# Side-chain requirements for a minibinder against a neck protein

This site on the neck protein poses a problem of mixed chemistry. Leucines and aromatic rings on its helices lie among charged side chains, next to strands that offer both nonpolar surface and backbone hydrogen bonds. A binder must cover the oily parts without stranding polar groups away from water. All structures and binding effects described here are model predictions, not experimental findings.

Target sequence: MTTMLEIITKYCAVYVDDIRLQELSTANQALYARRMSNYFIPAISLFTIPTEMIEFLNGTAENPKLVLPKVDSAEYTTEKDETANFTIELGEEYIGYELFNASIKTFDKFGNAYVTPIEIATYDAETGIITIEVMTGETVKSGTIFEFDFYLDGYFVNTLTAQMQNILGICFQIVWQDRFNSDWLSNVSKVEDKSFSEQNRANKMRADTERLDSLRRKLAGEMRRFEQNAYYNQTIPSGNRLKI

Starting binder sequence: SKLSEKLKQTVNAINQLLYKRFKEESRDLIKKLNKIFKEIINSKDDEEIIEKIKEIVKYIKKFLEENLGPGSSDFKKFIFVIYFLLFDVLEER

A model of the two together, with the target as the first chain:
């Protein structure tokens, strides 16, 4: 078994994790990993050489080998005033999840709802128990609504070698470069008062194309090298029946 | 819906980052952002949604300029993270 978070943190983040994203990865690694999975999942389809890797990574309909990550949310409303630390049990379905957002919903005297992030929630993934800290002299009133967001990591059923994980890292860089970096200026311009000039946009597009071409050549080379190493270590006929 | 879940999670992520860095100084901003996000959820007009997201970005930028300094390295890093989190919402539109 090989988790997506393992691959993302070891082989994807080092290639795209620059100082601008350091704030997010430091503040909430699970949220960072969840967002990076949007680029990792499409990247899996780029690892096609040797062709045996397609079934090795994905499996078949009868025997799937790829389990996608899940995001889920839960609510809890207090039933009494709490003046000391207390626990919230959400059930067995959240065991193994990581908590990545916690907040409370409060209401003013006009009924307007306000959602405030909290840092007083600690989650134990092995038990499924949330602990809420209540400082001396403070009270969590009855009827307080807590909101929690959970992330369950995806994984490959098969154990992937470091070389396979590195190739997936290159696949990830291609998707990241193609989707995020190429579309960045268009999406930012929708909500900005022109932070970039058109000349800077043209220069960025040229640099992005050159980087993407380089990454595609690197991917092809690494997949070919991986296939050649597999043939060298096995006695197989020339063709497409390679045991991974 | 999937878009509604993405938007809710994006709002919570932005608010969590603001509160973790700025604590009580960000309280009024977070309240203002929550109101605007509720208006976005209830809207079916794409132009209105884009204008509301522009408003969110303006409020965040003003707050960050006041607290980190205009053009500072910390300001640039933080605003980039805000755009990164908004990217999924903008892509759906």
């Amino acid at each position: 078994m090989t988790t997506m978070l393992e691959i993302i943190t070891k082989y994807c983040a080092v290639y795209v994790d620059d100082i601008r994203l350091q704030e997010l990865s430091t503040a909430n690694q699970a949220l960072y990993a969840r967002r990076m999975s949007n680029y990792f999942i499409p990247a899996i389809s780029l690892f096609t050489i040797p062709t045996e890797m397609i079934e090795f990574l994905n499996g078949t309909a009868e025997n799937p080998k790829l389990v996608l990550p899940k995001v889920d949310s839960a609510e809890y409303t207090t039933e009494k005033d709490e003046t000391a630390n207390f626990t919230i049990e959400l059930g067995e379905e959240y065991i193994g999840y990581e908590l990545f957002n916690a907040s409370i919903k409060t209401f003013d005297k006009f009924g307007n709802a306000y959602v405030t992030p909290i840092e007083i929630a600690t989650y134990d993934a092995e038990t499924g128990i949330i602990t809420i800290e209540v400082m001396t002299g403070e009270t969590v009133k009855s009827g307080t609504i807590f909101e929690f967001d959970f992330y369950l990591d995806g994984y490959f059923v098969n154990t992937l070698t470091a070389q396979m994980q590195n190739i997936l890292g290159i696949c990830f860089q291609i998707v990241w470069q193609d989707r995020f970096n190429s579309d960045w200026l268009s999406n930012v311009s929708k909500v900005e008062d022109k932070s970039f000039s058109e000349q800077n946009r043209a220069n960025k597009m040229r640099a992005d194309t050159e980087r993407l071409d380089s990454l595609r050549r690197k991917l092809a080379g690494e997949m070919r090298r991986f296939e050649q190493n597999a043939y060298y270590n096995q006695t197989i006929p020339s063709g497409n029946r390679l045991k991974i | 819906s999937k878009l509604s879940e993405k938007l809710k999670q994006t709002v919570n992520a932005i608010n969590q980052l603001l509160y973790k860095r700025f604590k009580e100084e960000s309280r009024d901003l977070i309240k203002k952002l929550n109101k605007i996000f509720k208006e976005i959820i209830n809207s079916k007009d794409d132009e209105e949604i884009i204008e509301k997201i522009k408003e969110i970005v303006k409020y965040i930028k003003k707050f960050l300029e006041e607290n980190l300094g205009p053009g500072s390295s910390d300001f640039k890093k933080f605003i980039f993270v805000i755009y990164f989190l908004l990217f999924d919402v903008l892509e759906e539109r």

The binder has 93 residues and meets the target mainly through helices 1 and 4. Each variant edits the running best, initially the starting design, and is compared with it.

## Helix 4 and the target's helical face

For the Phe78His + Phe80Gln variant, we'd expect weaker binding than the starting design's. On helix 4, Phe78 originally rests against target Glu23, while Phe80 lies among target Arg20, Leu21, Phe180 and Trp184. The variant has no reliable modelled pose. A polar amide probably suits the surroundings of position 80 poorly, although the edits cannot be judged separately.

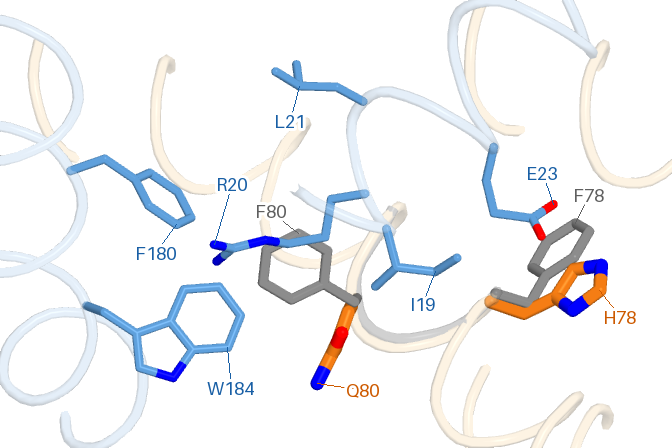
Phe80Gln and Phe78His near target Arg20, Leu21, Glu23, Phe180 and Trp184, with old side chains gray, new ones orange and target residues blue. Each close-up shows one of several predicted models, with close polar atoms joined by dashes; the text counts only contacts that most of the models share.

Following Tyr83Leu, predicted binding is enhanced. The tyrosine touches target Trp184 and Val188 and hydrogen-bonds to Glu192; leucine keeps Trp184 and reaches Phe196 instead. A compact nonpolar group may fit these rings well enough to outweigh the lost bond. Contacts also shift on helix 1, where binder Gln16 trades a hydrogen bond to target Asn28 for one to the Ala102 backbone. This variant becomes the running best.

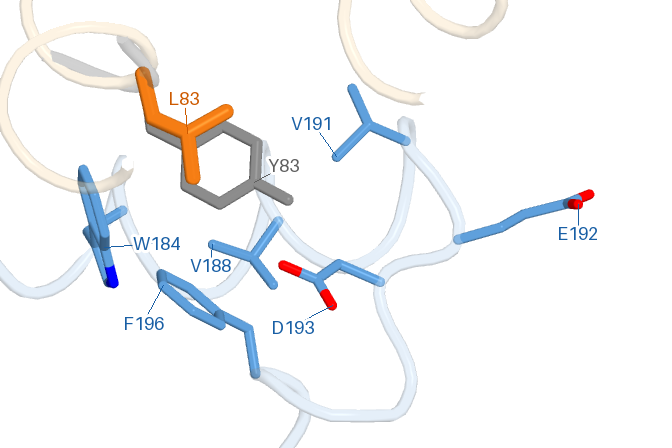
Tyr83Leu with target Trp184, Val188, Glu192 and Phe196.

## Helix 1 and the target's strands

Gln9Ile + Val81Ile: a better binder, by prediction. On helix 1, Gln9 touches target Val71 and makes a backbone hydrogen bond to Asn101, whereas isoleucine gives up that bond and lies against both Val71 and Phe100. On helix 4, Ile81 adds target Arg20 to valine's contact with Leu24. Either edit could contribute by burying more nonpolar surface, and both are carried forward.

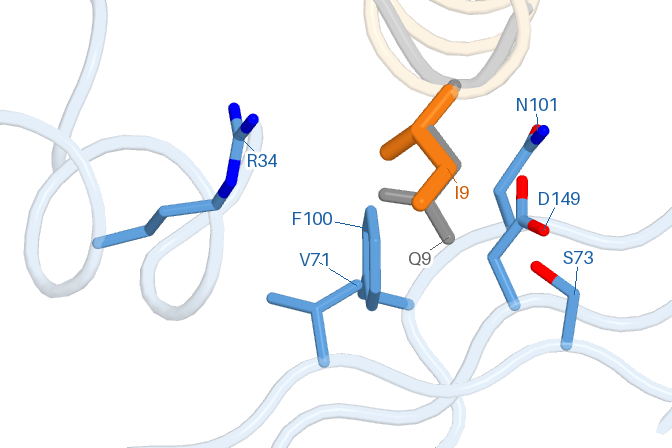
Gln9Ile with target Val71, Phe100 and Asn101.

In the model, Ala13Asn appears to compromise binding severely. Alanine on helix 1 sits against target Leu31; asparagine retains that contact and adds a hydrogen bond to Asn101. The contacts alone do not explain the loss, but stripping water from an amide beside a leucine may cost more than the bond repays. Alanine stays.

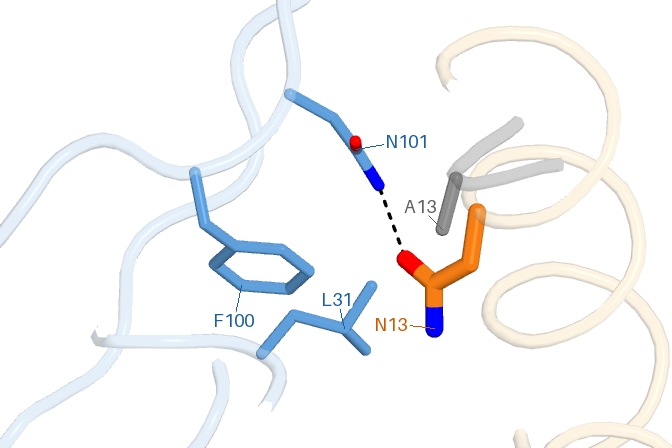
Ala13Asn with target Leu31, Phe100 and Asn101.

## The middle of helix 4

The Lys6Glu + Phe84Asp change seems to hurt predicted binding badly. Lys6, on helix 1, only grazes target Arg34. Phe84 is surrounded by target Leu21, Leu24, Arg35, Trp176 and Phe180, and makes a backbone hydrogen bond to Arg35. No dependable pose emerges for the variant. Placing a carboxylate in this largely nonpolar pocket is the likelier cause.

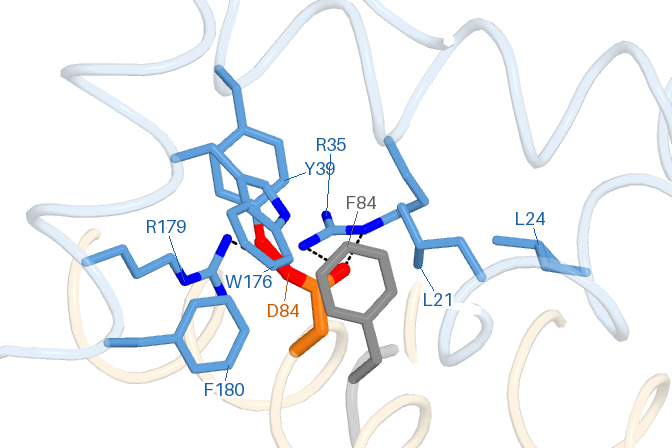
Phe84Asp with target Leu21, Leu24, Arg35, Trp176 and Phe180.

For the Lys76Asn + Phe84Met variant, we'd expect much weaker binding than the running best's. Lys76, on helix 4, has only a glancing contact with target Arg20, and the model again cannot place the binder with confidence. Methionine is nonpolar, but its flexible chain may be a poor substitute for a broad, rigid ring.

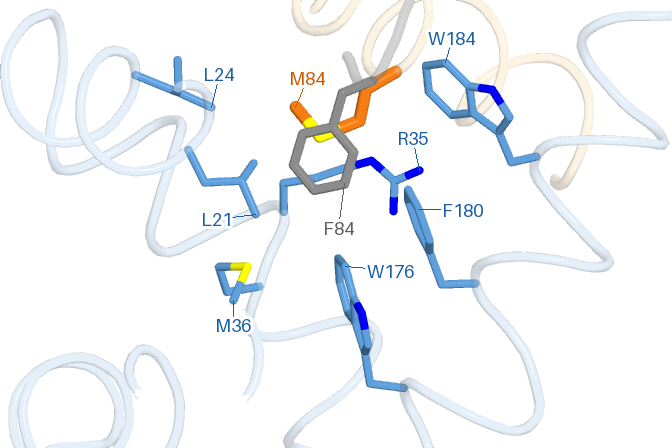
Phe84Met, laid onto the earlier design's pose, with target Leu21, Leu24, Trp176 and Phe180.

Following Phe84Leu, computed binding is sharply reduced. Leucine keeps target Arg35, including the backbone hydrogen bond, and Trp176, but no longer reaches Leu21, Leu24 or Phe180. Because this edit comes alone, it shows that hydrophobicity is not enough here. The pocket seems to need the size and shape of the ring, and Phe84 is retained.

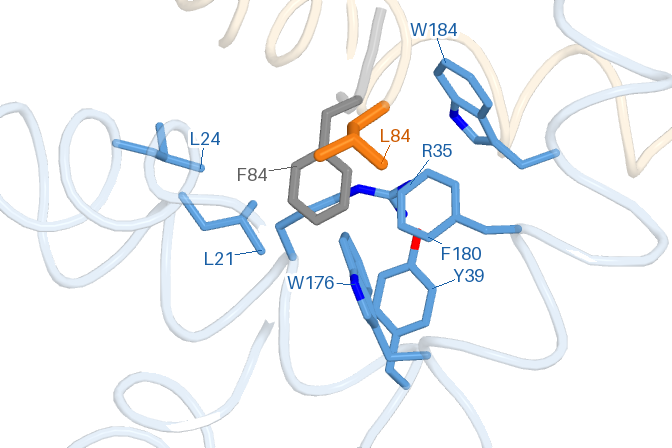
Phe84Leu with target Leu21, Leu24, Arg35, Trp176 and Phe180.

Lys54Met + Phe80Asp: a far worse binder in the prediction. Lys54, on helix 3, ordinarily lies along target Lys190 and Val191, but the variant finds no trustworthy pose. Aspartate might seem a natural partner for target Arg20, yet it replaces a ring that also covers Leu21, Phe180 and Trp184. That loss plausibly dominates, though Lys54Met may share responsibility.

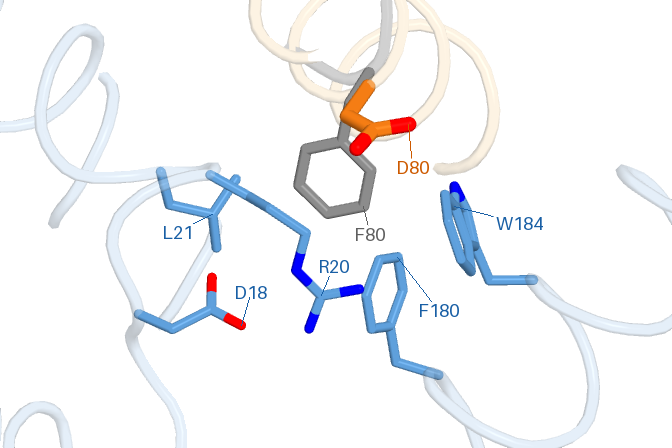
Phe80Asp with target Arg20, Leu21, Phe180 and Trp184.

## Along helix 1 and the ends of helix 4

According to the model, Ile9Phe + Glu91Tyr appears to compromise binding heavily. Phe9 keeps target Val71 but exchanges Phe100 for the acidic Asp149, a less natural neighbour for a ring. At the end of helix 4, Glu91 forms a salt bridge with target Arg35, despite lying close to the like charge of Asp183; tyrosine forfeits the bridge and merely brushes Asn187. Either loss could matter, and neither edit is kept.

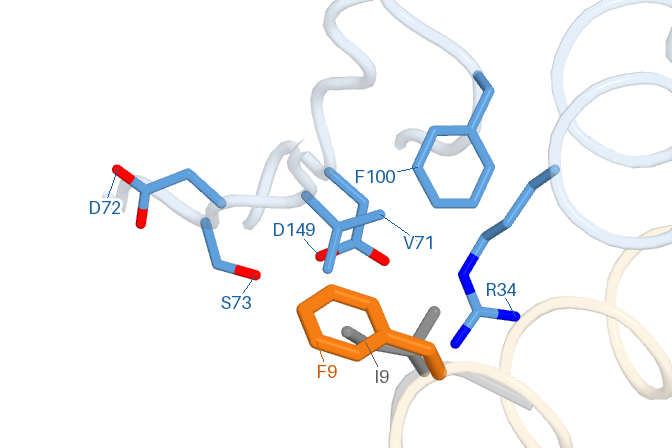
Ile9Phe with target Val71, Phe100 and Asp149.

The Asn15Ser + Lys77Thr change seems to help predicted binding. On helix 1, serine settles against target Pro117, which asparagine hardly reaches. Near the start of helix 4, threonine gives up lysine's salt bridge to target Glu23 but lies against both Glu23 and Arg20. Shorter side chains may allow a closer fit, and exposed salt bridges often contribute little. The credit cannot be divided, and the pair enters the running best.

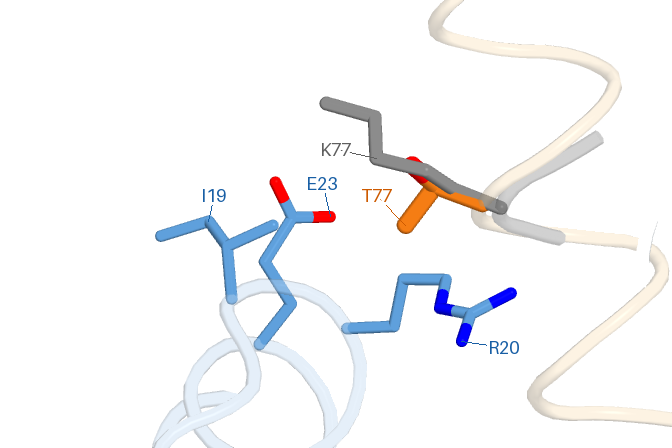
Lys77Thr with target Ile19, Arg20 and Glu23.

For the Ala13Asn variant of this updated design, we'd expect binding to be weaker than the running best's. Asparagine again touches target Leu31 and hydrogen-bonds to Asn101. The penalty is milder than before, but its recurrence supports the inference that this position suits a small nonpolar residue.

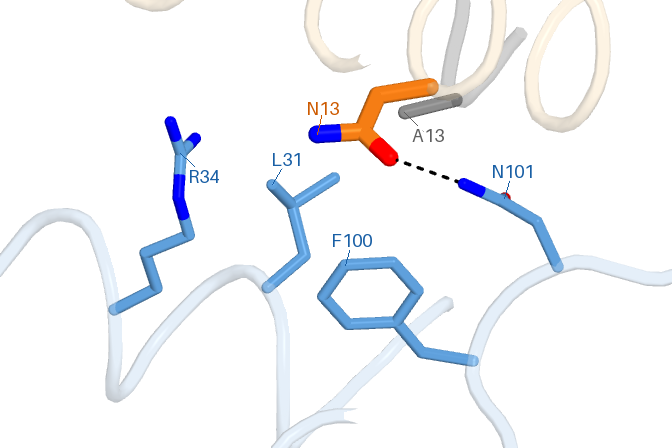
Ala13Asn with target Leu31, Arg34, Phe100 and Asn101.

Following Tyr19Phe, modelled binding is essentially unaltered. Both rings rest on target Pro117 and Glu119 from helix 1, which suggests that the hydroxyl contributes little. The running best keeps its tyrosine.

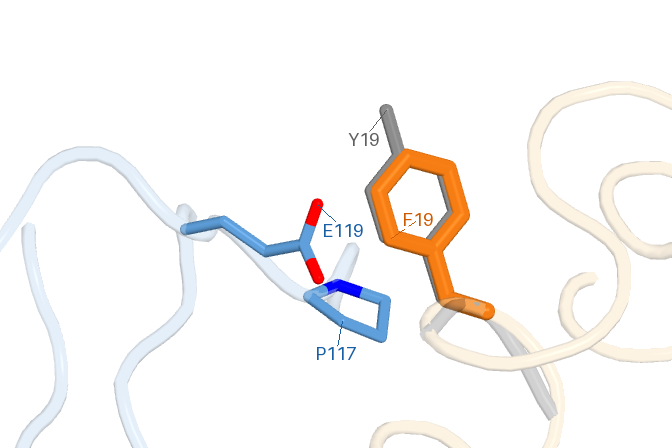
Tyr19Phe with target Pro117 and Glu119.

## Helix 4 and the neighbouring helices

Lys35Tyr + Phe84Met: a much worse binder, as computed. Position 35, on helix 2, makes no lasting contact with the target as either residue. Met84 touches target Leu21, Arg35 and Phe180, but loses Leu24, Trp176 and the backbone hydrogen bond. Like leucine, it covers only part of the pocket, which makes it the probable cause.

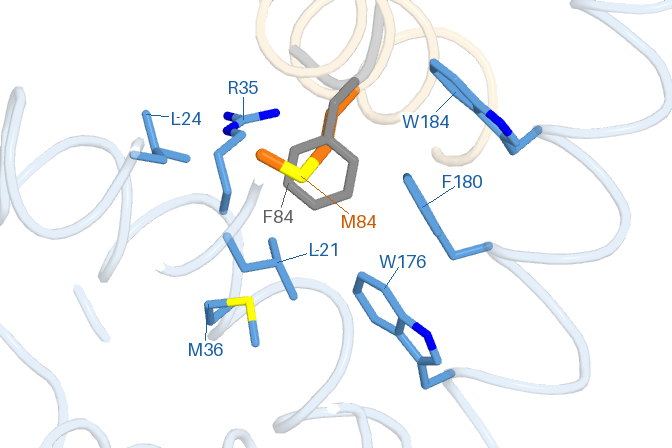
Phe84Met with target Leu21, Leu24, Arg35, Trp176 and Phe180.

In the prediction, Leu83Val + Leu90Phe appears to compromise binding. Valine keeps target Trp184 but touches Val188 in place of Phe196, while Phe90, late in helix 4, loses leucine's hold on target Asn187 and finds no stable partner. Tyrosine at 83 also missed Phe196, so reaching that ring may be leucine's advantage, although this pair does not isolate it. Both leucines stay.

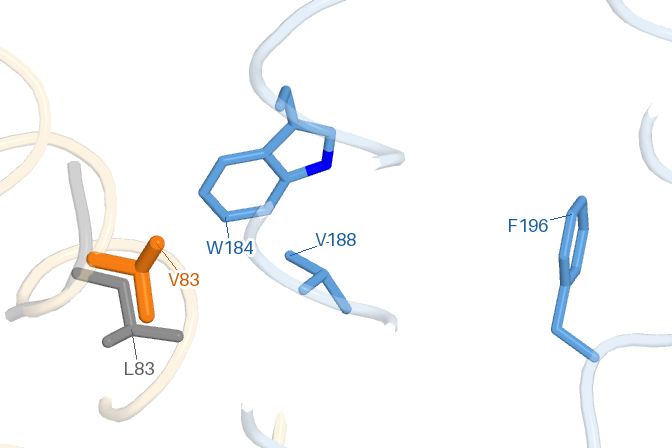
Leu83Val with target Trp184, Val188 and Phe196.

The Lys61Glu + Phe80Tyr change seems to hurt modelled binding. On helix 3, Lys61 skims target Asp193 and Ser195, whereas glutamate hydrogen-bonds to Ser189 and the Lys190 backbone. Tyr80 retains target Arg20, Leu21 and Phe180, but exchanges Trp184 for Asp17 and Leu185. The hydroxyl may displace the ring, and the new hydrogen bonds do not rescue the pair.

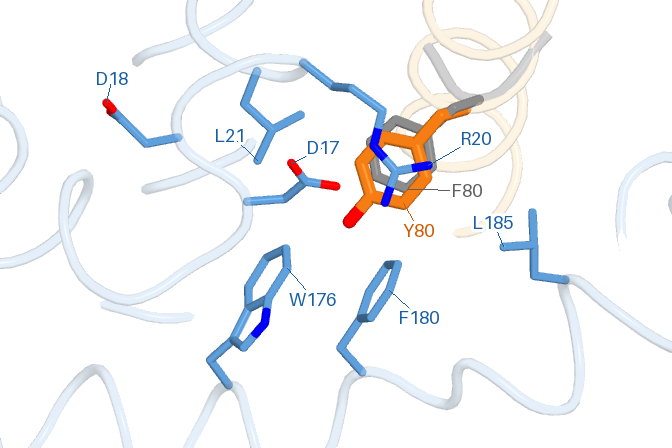
Phe80Tyr with target Asp17, Arg20, Leu21, Phe180 and Leu185.

For the Thr77Tyr + Asp88Gln variant, we'd expect far weaker binding than the running best's. Thr77 fits against target Arg20 and Glu23, and Asp88, further along helix 4, touches Arg35 and hydrogen-bonds to Asn38. The variant has no convincing pose, so its contacts are unknown. Crowding at 77 and the loss of an acid beside target Arg35 are both plausible explanations.

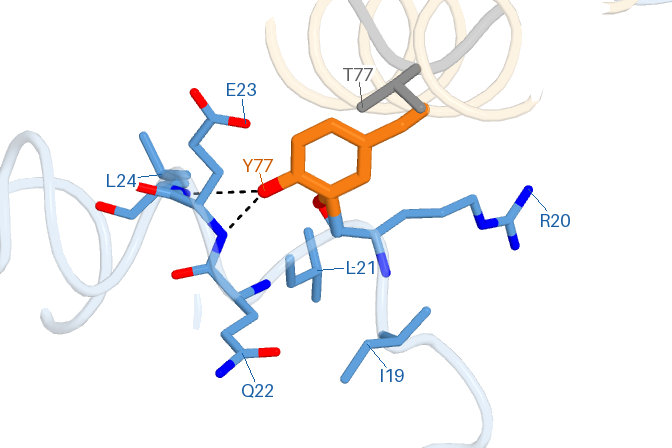
Thr77Tyr with target Arg20, Leu21, Glu23 and Leu24.

## What the target asks of a binder

The best design overall carries Gln9Ile + Asn15Ser + Lys77Thr + Val81Ile + Tyr83Leu. It is predicted to bind far better than the starting design, with a confidently modelled interface.

Final binder sequence: SKLSEKLKITVNAISQLLYKRFKEESRDLIKKLNKIFKEIINSKDDEEIIEKIKEIVKYIKKFLEENLGPGSSDFKTFIFIILFLLFDVLEER

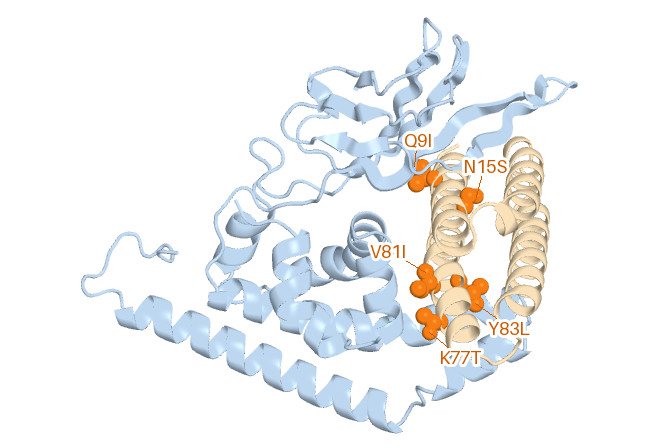
The whole final complex, with the target pale blue, the binder pale orange and side chains that differ from the start as orange spheres.

The predictions favor a nonpolar face on helix 4, centred on Phe84 in the pocket lined by target Leu21, Leu24, Trp176 and Phe180. Phenylalanine also appears preferable at binder position 80, though every replacement there came with another edit. Leucine suits 83, where it meets target Trp184 and Phe196. On helix 1, the predictions favor alanine at 13 against target Leu31 and accept either tyrosine or phenylalanine at 19.

With less certainty, because the edits were paired, they favor isoleucine at binder positions 9 and 81, small side chains at 15 and 77, and keeping Asp88 and Glu91 beside target Arg35. They argue against aliphatic or charged replacements for Phe84, polar groups at 13 and 80, and bulky rings at 9, 77, 90 and 91. At this site, a close nonpolar fit generally appears to count for more than an added hydrogen bond.